The surface this binder covered on ribonuclease P protein component 2 from Pyrococcus horikoshii was a largely hydrophobic patch, spread over helices and neighbouring strands and rimmed with charged side chains.

Target sequence: MMRKLKTLPPTLRDKNRYIAFEIISDGDFTKDEVKELIWKSSLEVLGETGTAIVKPWLIKFDPNTKTGIVRCDREYVEYLRFALMLVSEFNGKRLIIRTLGVSGTIKRLKRKFLAKYGWK

Starting minibinder, 63 residues: EKKSILEQFIDSLERFLKLAKKNGGNDKKILKMAKKKLKEMKEWGKEIKEFFEDDDDDEDDDD

Predicted structure:
């Protein structure tokens, strides 16, 4: 058996950023709807190649406060942030998405930007 | 921070265009999408403003 090695340090892989966001809307959204609208916007704005590079991934969404966390590649935060702000409607419900903050860890993101919305 | 949603959108657009220019992106498509979104944001804001105009006199513009 070949020697079991960690061939790459963690800092060369899985470099992520976390965006805290708020949905402003008269309507309500489920986590599945938010996941879908983020993915759809990324494909429309960035294309398939851009989406594969940016790697948007919804971590969590609280439907009561309409706040959530989406992960992306650390080099491409501004690409995803803009794609989020371009979303205007989903399932017949109007919405605006704004960024609350960005952090390298979920813990810091929650403490700085989501605590006022009741996140622990 | 006290930035309006519109100001945040403009800031995000400017940052995105700087990155797209650096990476050779297609500015025409992005600007067209941004113009459409800006129009939609203005229309939504106008609708809300009309519902709450009881004490506001900043509606001096002609249609």
């Amino acid at each position: 058996m070949m020697r079991k090695l960690k061939t790459l340090p963690p800092t060369l892989r899985d470099k992520n950023r976390y965006i805290a966001f708020e949905i402003i809307s008269d309507g309500d959204f489920t986590k599945d709807e938010v996941k879908e609208l983020i993915w759809k916007s990324s494909l429309e704005v960035l294309g398939e190649t851009g989406t594969a590079i940016v790697k948007p991934w919804l971590i969590k969404f609280d439907p009561n406060t309409k706040t959530g966390i989406v992960r992306c590649d650390r080099e491409y935060v501004e690409y995803l942030r803009f794609a989020l702000m371009l979303v205007s409607e989903f399932n017949g419900k109007r919405l605006i998405i704004r960024t609350l903050g960005v952090s390298g860890t979920i813990k810091r993101l929650k403490r700085k930007f989501l605590a006022k919305y009741g996140w622990k | 921070e006290k930035k309006s949603i519109l100001e945040q959108f403009i800031d995000s657009l400017e940052r995105f265009l700087k990155l797209a220019k650096k990476n050779g992106g297609n500015d025409k498509k992005i600007l067209k999408m941004a113009k459409k979104k800006l129009k939609e944001m203005k229309e939504w804001g106008k609708e809300i403003k009309e519902f709450f105009e009881d004490d506001d006199d900043d509606e001096d513009d002609d249609d």

Every structure and outcome here was computed, with no binding experiment behind it. Initially, binder helix 1 laid Phe9, Leu13 and Phe16 against target Phe82, while helix 2 ran from target Glu44 past Leu86 to Ile96. A loop formed the binder's acidic tail. All substitutions were in the binder.

The first step changed alanine 20 to tyrosine, lysine 37 to tyrosine and tryptophan 44 to valine. Ala20 had grazed target Tyr79, Lys37 had touched target Leu86 and Ser88 and hydrogen-bonded to the Val87 backbone, and Trp44 had covered target Ser25, Arg94, Leu95 and Ile96. With these introduced, predicted affinity fell. No reliable binding mode emerged, leaving the cause unresolved.

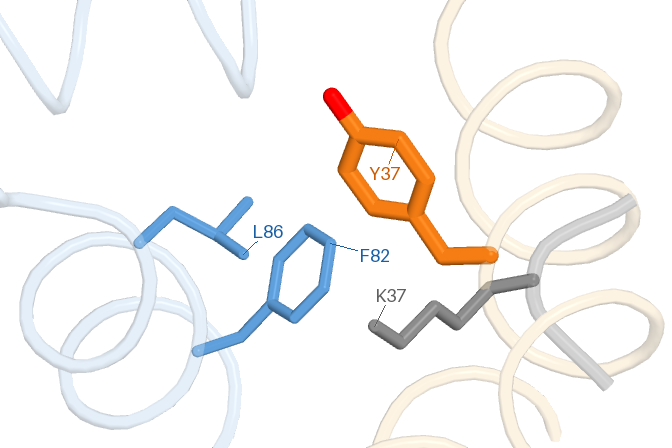
Lysine 37 to tyrosine, with the old side chain gray, the new one orange, and target Phe82 and Leu86 blue. These views use one predicted model apiece and draw its polar contacts as dashes; the text follows the consensus of the predictions, so the two can differ.

Next came alanine 34 to methionine and lysine 37 to glutamine, both in helix 2. Ala34 had brushed target Phe82 and Leu86, near the lysine's backbone bond. With both in place, modelled binding was weaker than for the starting design. The pose was uncertain, so crowding by methionine and glutamine's shorter reach remained only guesses.

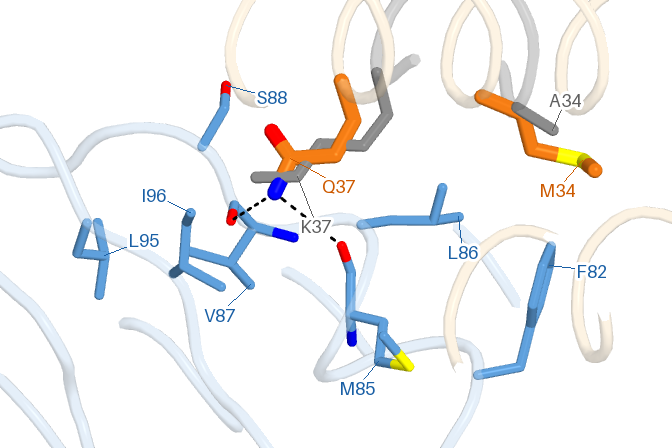
Lysine 37 to glutamine and alanine 34 to methionine, with target Phe82, Leu86 and Val87.

Consider glutamate 40 to serine, at a helix 2 position that had lightly touched target Ser88. It helped predicted binding slightly and was kept. Serine made the same faint contact, while binder Gln8 gained packing against target Thr99. Nothing local explained the gain.

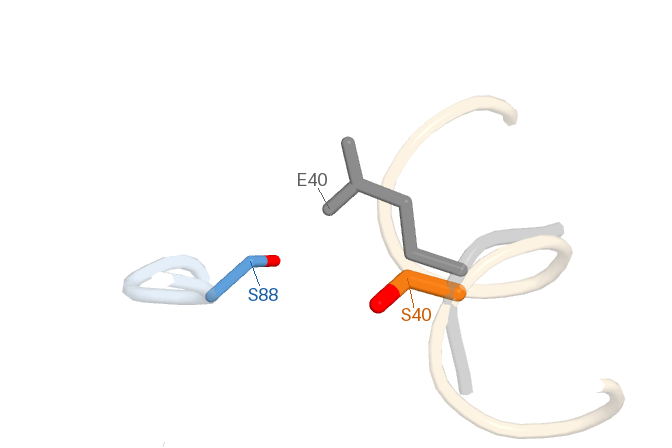
Glutamate 40 to serine beside target Ser88.

The following step changed phenylalanine 16 to aspartate and methionine 33 to arginine. Phe16 had nestled among target Val45, Leu46, Tyr79 and Phe82, and Met33 against target Glu44 and Leu86. The pair greatly weakened computed binding, and the binder could not be placed confidently. Putting charges against a greasy surface was probably costly, though neither substitution was tested alone.

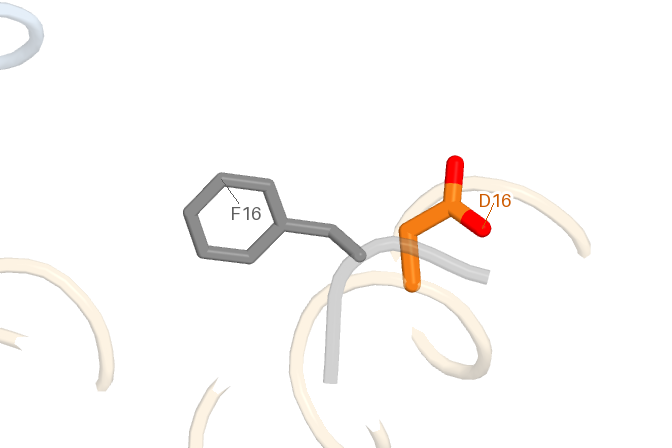
Phenylalanine 16 to aspartate, with the old binder overlaid on the new pose.

Asparagine 23 to histidine altered a helix 1 residue that had skimmed target Tyr79. With histidine introduced, predicted affinity fell. His23 found no lasting partner and the binder shifted, its Gln8 trading target Met85 and Thr99 for a hydrogen bond to Arg81. The ring may have disturbed how the helix sat.

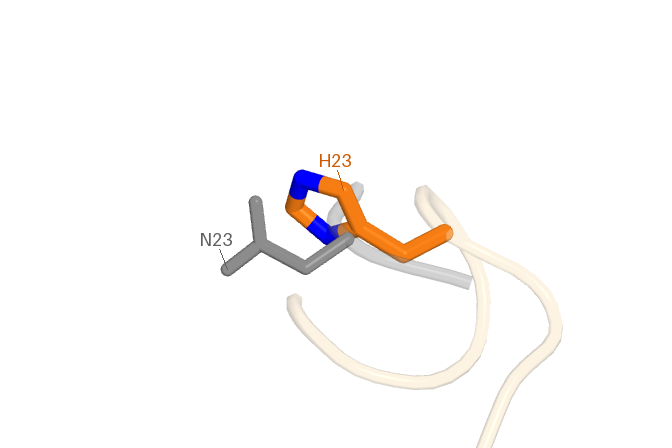
Asparagine 23 to histidine, with the old binder overlaid on the new pose.

Then came lysine 37 to arginine and glutamate 59 to phenylalanine. Lys37 had contacted target Leu86 and the Val87 backbone, whereas Glu59, in the tail, had no steady partner. With both in place, modelled binding was stronger than for the best design so far, and both were kept. Arg37 hydrogen-bonded to the backbone of target Met85, Val87 and Leu95 and lay against Leu86 and Ser88. Phe59 made no stable contact at this stage. Arginine's branched tip can bridge several carbonyls, a plausible explanation, although its share was not isolated.

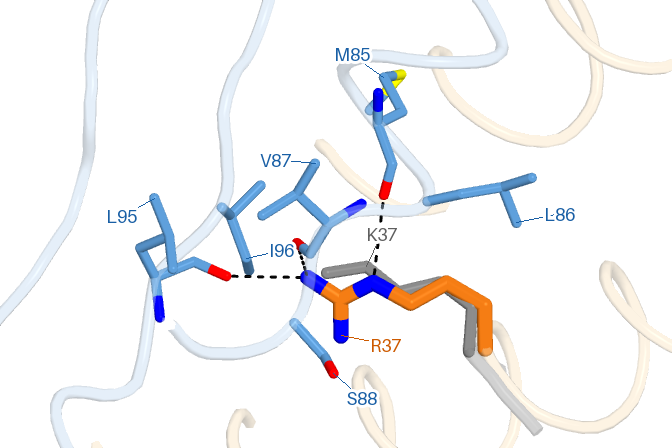
Lysine 37 to arginine, with target Met85, Leu86, Val87, Ser88 and Leu95.

Take glutamine 8 to isoleucine with leucine 38 to alanine. Gln8 had grazed target Met85, Arg98 and Thr99, while Leu38, in helix 2, had no persistent target contact. This hurt predicted binding badly and left no trustworthy pose. Isoleucine's side chain cannot hydrogen-bond, and alanine might have loosened the binder's own core.

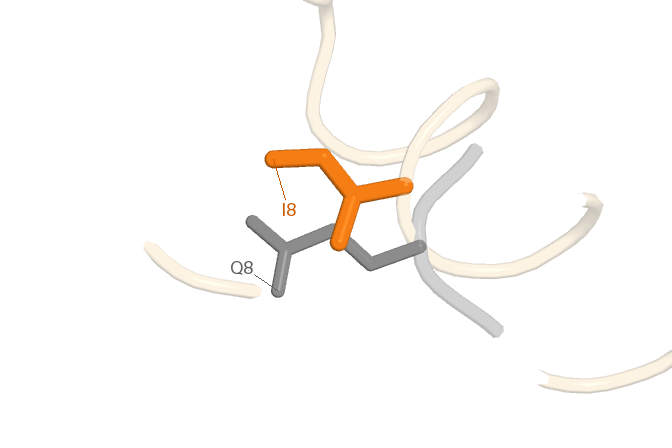
Glutamine 8 to isoleucine, with the old binder overlaid on the new pose.

Another step changed tryptophan 44 to isoleucine and phenylalanine 51 to tryptophan. Trp44 had spanned target Ser25 and Arg94 through Ile96, and Phe51, in the loop, had just reached target Ile24. The pair sharply weakened computed binding. No dependable contacts emerged, but isoleucine may have been too small to replace the broad indole ring.

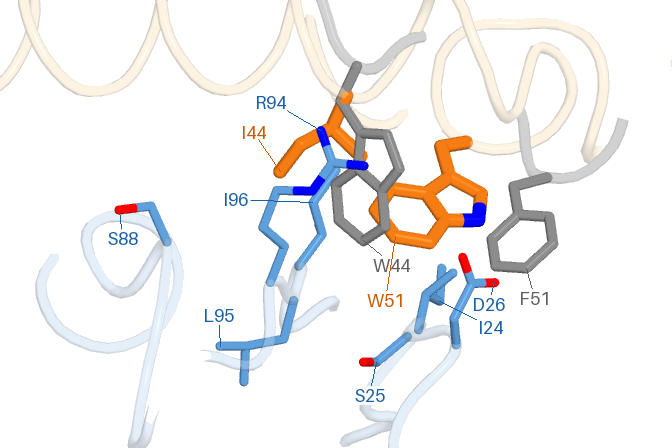
Tryptophan 44 to isoleucine and phenylalanine 51 to tryptophan, with target Ile24, Ser25, Arg94 and Ile96.

Isoleucine 30 to valine, alanine 34 to methionine and tryptophan 44 to valine followed along helix 2. Ile30 and Ala34 had rested on target Phe82, and Trp44 on the patch around target Ile96. With these introduced, predicted affinity fell steeply. The binding mode was unclear, perhaps because the resized side chains no longer fitted despite staying hydrophobic.

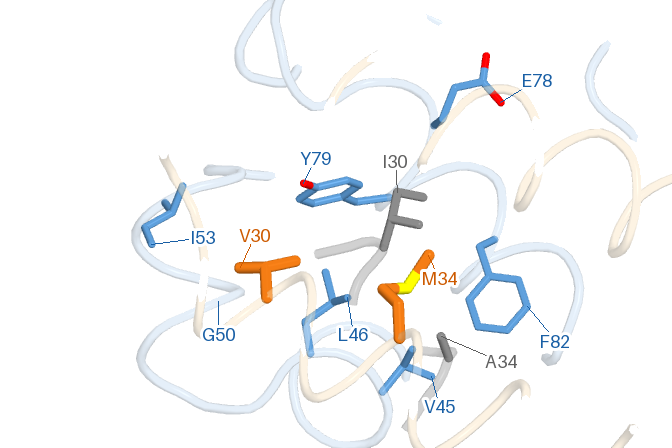
Alanine 34 to methionine and isoleucine 30 to valine, with target Val45, Leu46, Tyr79 and Phe82.

Next were isoleucine 5 to leucine, serine 40 to glutamine and phenylalanine 51 to tryptophan. Ile5, in helix 1, had leaned on target Ile24, Ile96 and Arg98, while the other two had brushed target Ser88 and Ile24, respectively. With these in place, modelled binding was far weaker than for the best design so far. There was no credible pose to explain why.

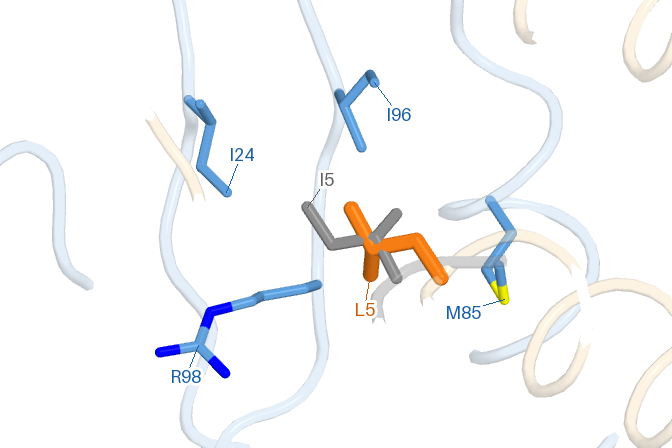
Isoleucine 5 to leucine, with target Ile24, Met85, Ile96 and Arg98.

Now consider arginine 15 to asparagine, phenylalanine 52 to methionine and aspartate 55 to serine. Arg15, in helix 1, had formed a salt bridge with target Glu78 despite lying near target Arg81, and neither loop residue had a regular partner. This hurt predicted binding. Asn15 still touched Glu78 but lost the charge pairing, which may have outweighed any relief from repulsion.

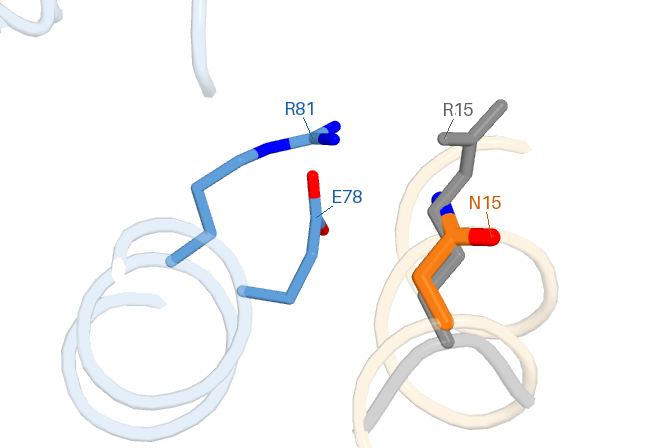
Arginine 15 to asparagine, with target Glu78 and Arg81.

Phenylalanine 51 to tryptophan was then tried alone, replacing the ring that had grazed target Ile24. It probably weakened computed binding and was not kept. Trp51 settled against target Asp26, while binder Met41 lost target Ile96 and binder Lys2 approached the like charges of target Arg98 and Lys116. Accommodating the larger ring may have cost more than it offered.

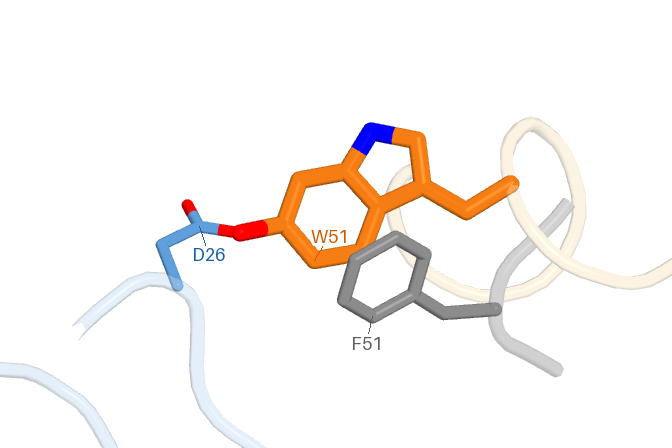
Phenylalanine 51 to tryptophan beside target Asp26.

The next step combined alanine 20 to tyrosine, isoleucine 30 to alanine and arginine 37 to isoleucine. The old residues had, respectively, skimmed target Tyr79, touched target Phe82 and bonded to the target backbone. With these introduced, predicted affinity dropped sharply, and placement became unreliable. Losing both packing and hydrogen bonds was a plausible cause.

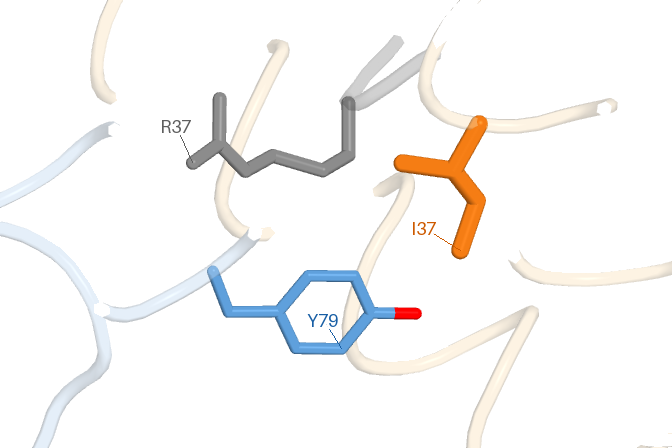
Arginine 37 to isoleucine, with target Tyr79.

Lysine 29 to arginine came with aspartate 57 to valine and aspartate 61 to glutamine. Lys29, in helix 2, had only just met target Glu44, and neither tail aspartate had held a contact. With these in place, modelled binding was stronger than for the best design so far, and all were kept. Arg29 hydrogen-bonded to the backbone of target Glu44 and Val45, while Val57 and Gln61 stayed unengaged. Those bonds likely helped, though the tail's reduced charge could also have mattered.

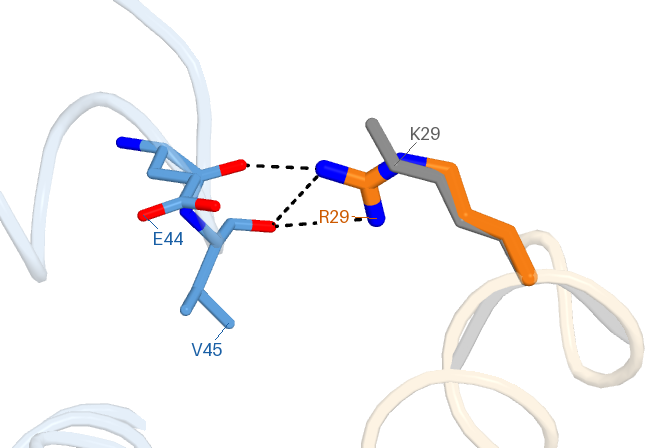
Lysine 29 to arginine, with target Glu44 and Val45.

Take aspartate 55 to valine, at a tail position without a settled partner. It helped predicted binding slightly and was carried forward. Val55 packed against target Arg98, and binder Gln8 regained target Met85 and Thr99, including the Thr99 backbone bond. Valine may have suited the hydrocarbon stretch of the arginine side chain.

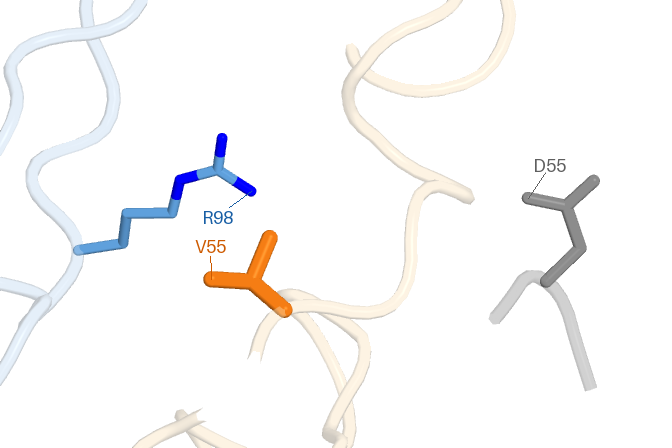
Aspartate 55 to valine beside target Arg98.

Glutamine 8 to isoleucine, asparagine 23 to histidine and phenylalanine 51 to tryptophan were then combined. Gln8 had engaged target Met85, Arg98 and Thr99, Asn23 had brushed target Tyr76 and Tyr79, and Phe51 had grazed target Ile96. Together the substitutions greatly weakened computed binding. No convincing pose remained, though losing the glutamine's hydrogen bond might have contributed.

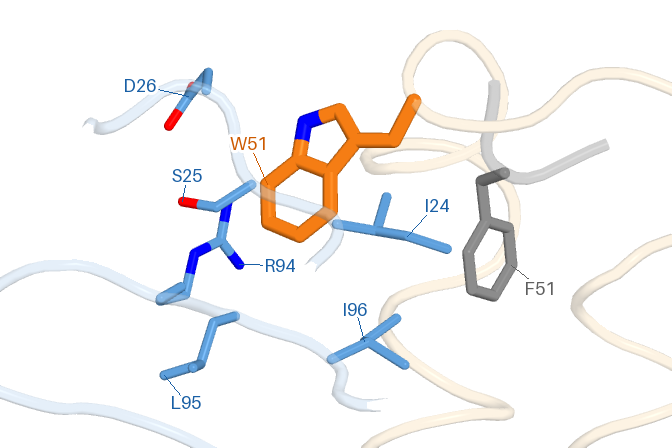
Phenylalanine 51 to tryptophan, with target Ile24, Asp26, Arg94 and Ile96.

The best design overall carried the new residues Arg29, Arg37, Ser40, Val55, Val57, Phe59 and Gln61: EKKSILEQFIDSLERFLKLAKKNGGNDKRILKMAKKRLKSMKEWGKEIKEFFEDVDVDFDQDD

It was predicted to bind far better than the start, with moderate confidence in the interface. Its tail also lay on the target. Binder Phe59 touched target Arg81 and Val102, while binder Asp58 and Asp60 made backbone bonds with target Val102 and salt bridges with target Lys112, and Asp60 also paired with target Arg108.

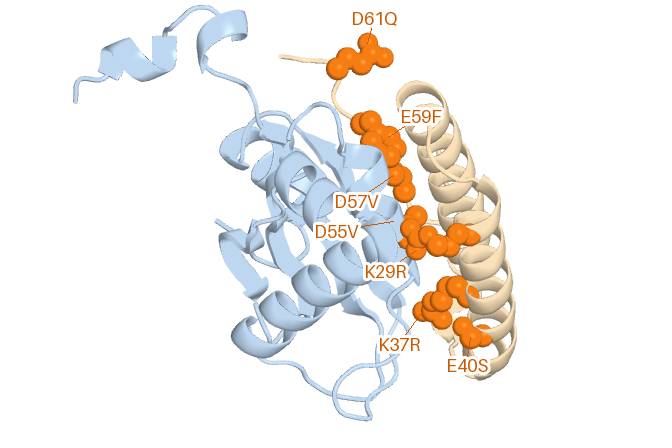
The final complex, with the target pale blue, the binder pale orange and the substituted side chains as orange spheres.

Overall, the predictions favored hydrophobic binder residues at 9, 13, 16, 30 and 33 around target Phe82 and Leu86, with Ile5, Met41 and the broad Trp44 against target Ile96. They favored arginine at binder positions 29 and 37, within reach of the target backbone, and retained Gln8 for hydrogen bonding and Arg15 opposite target Glu78. The preferred tail combined valine at 55 with acids at 58 and 60 facing the target's basic residues. They disfavored binder His23 and probably Trp51. Designs that charged the hydrophobic face, enlarged binder Ala20 or Ala34, or shrank binder Ile30 or Trp44 were also predicted to bind worse, although those warnings rested on substitutions made in combination.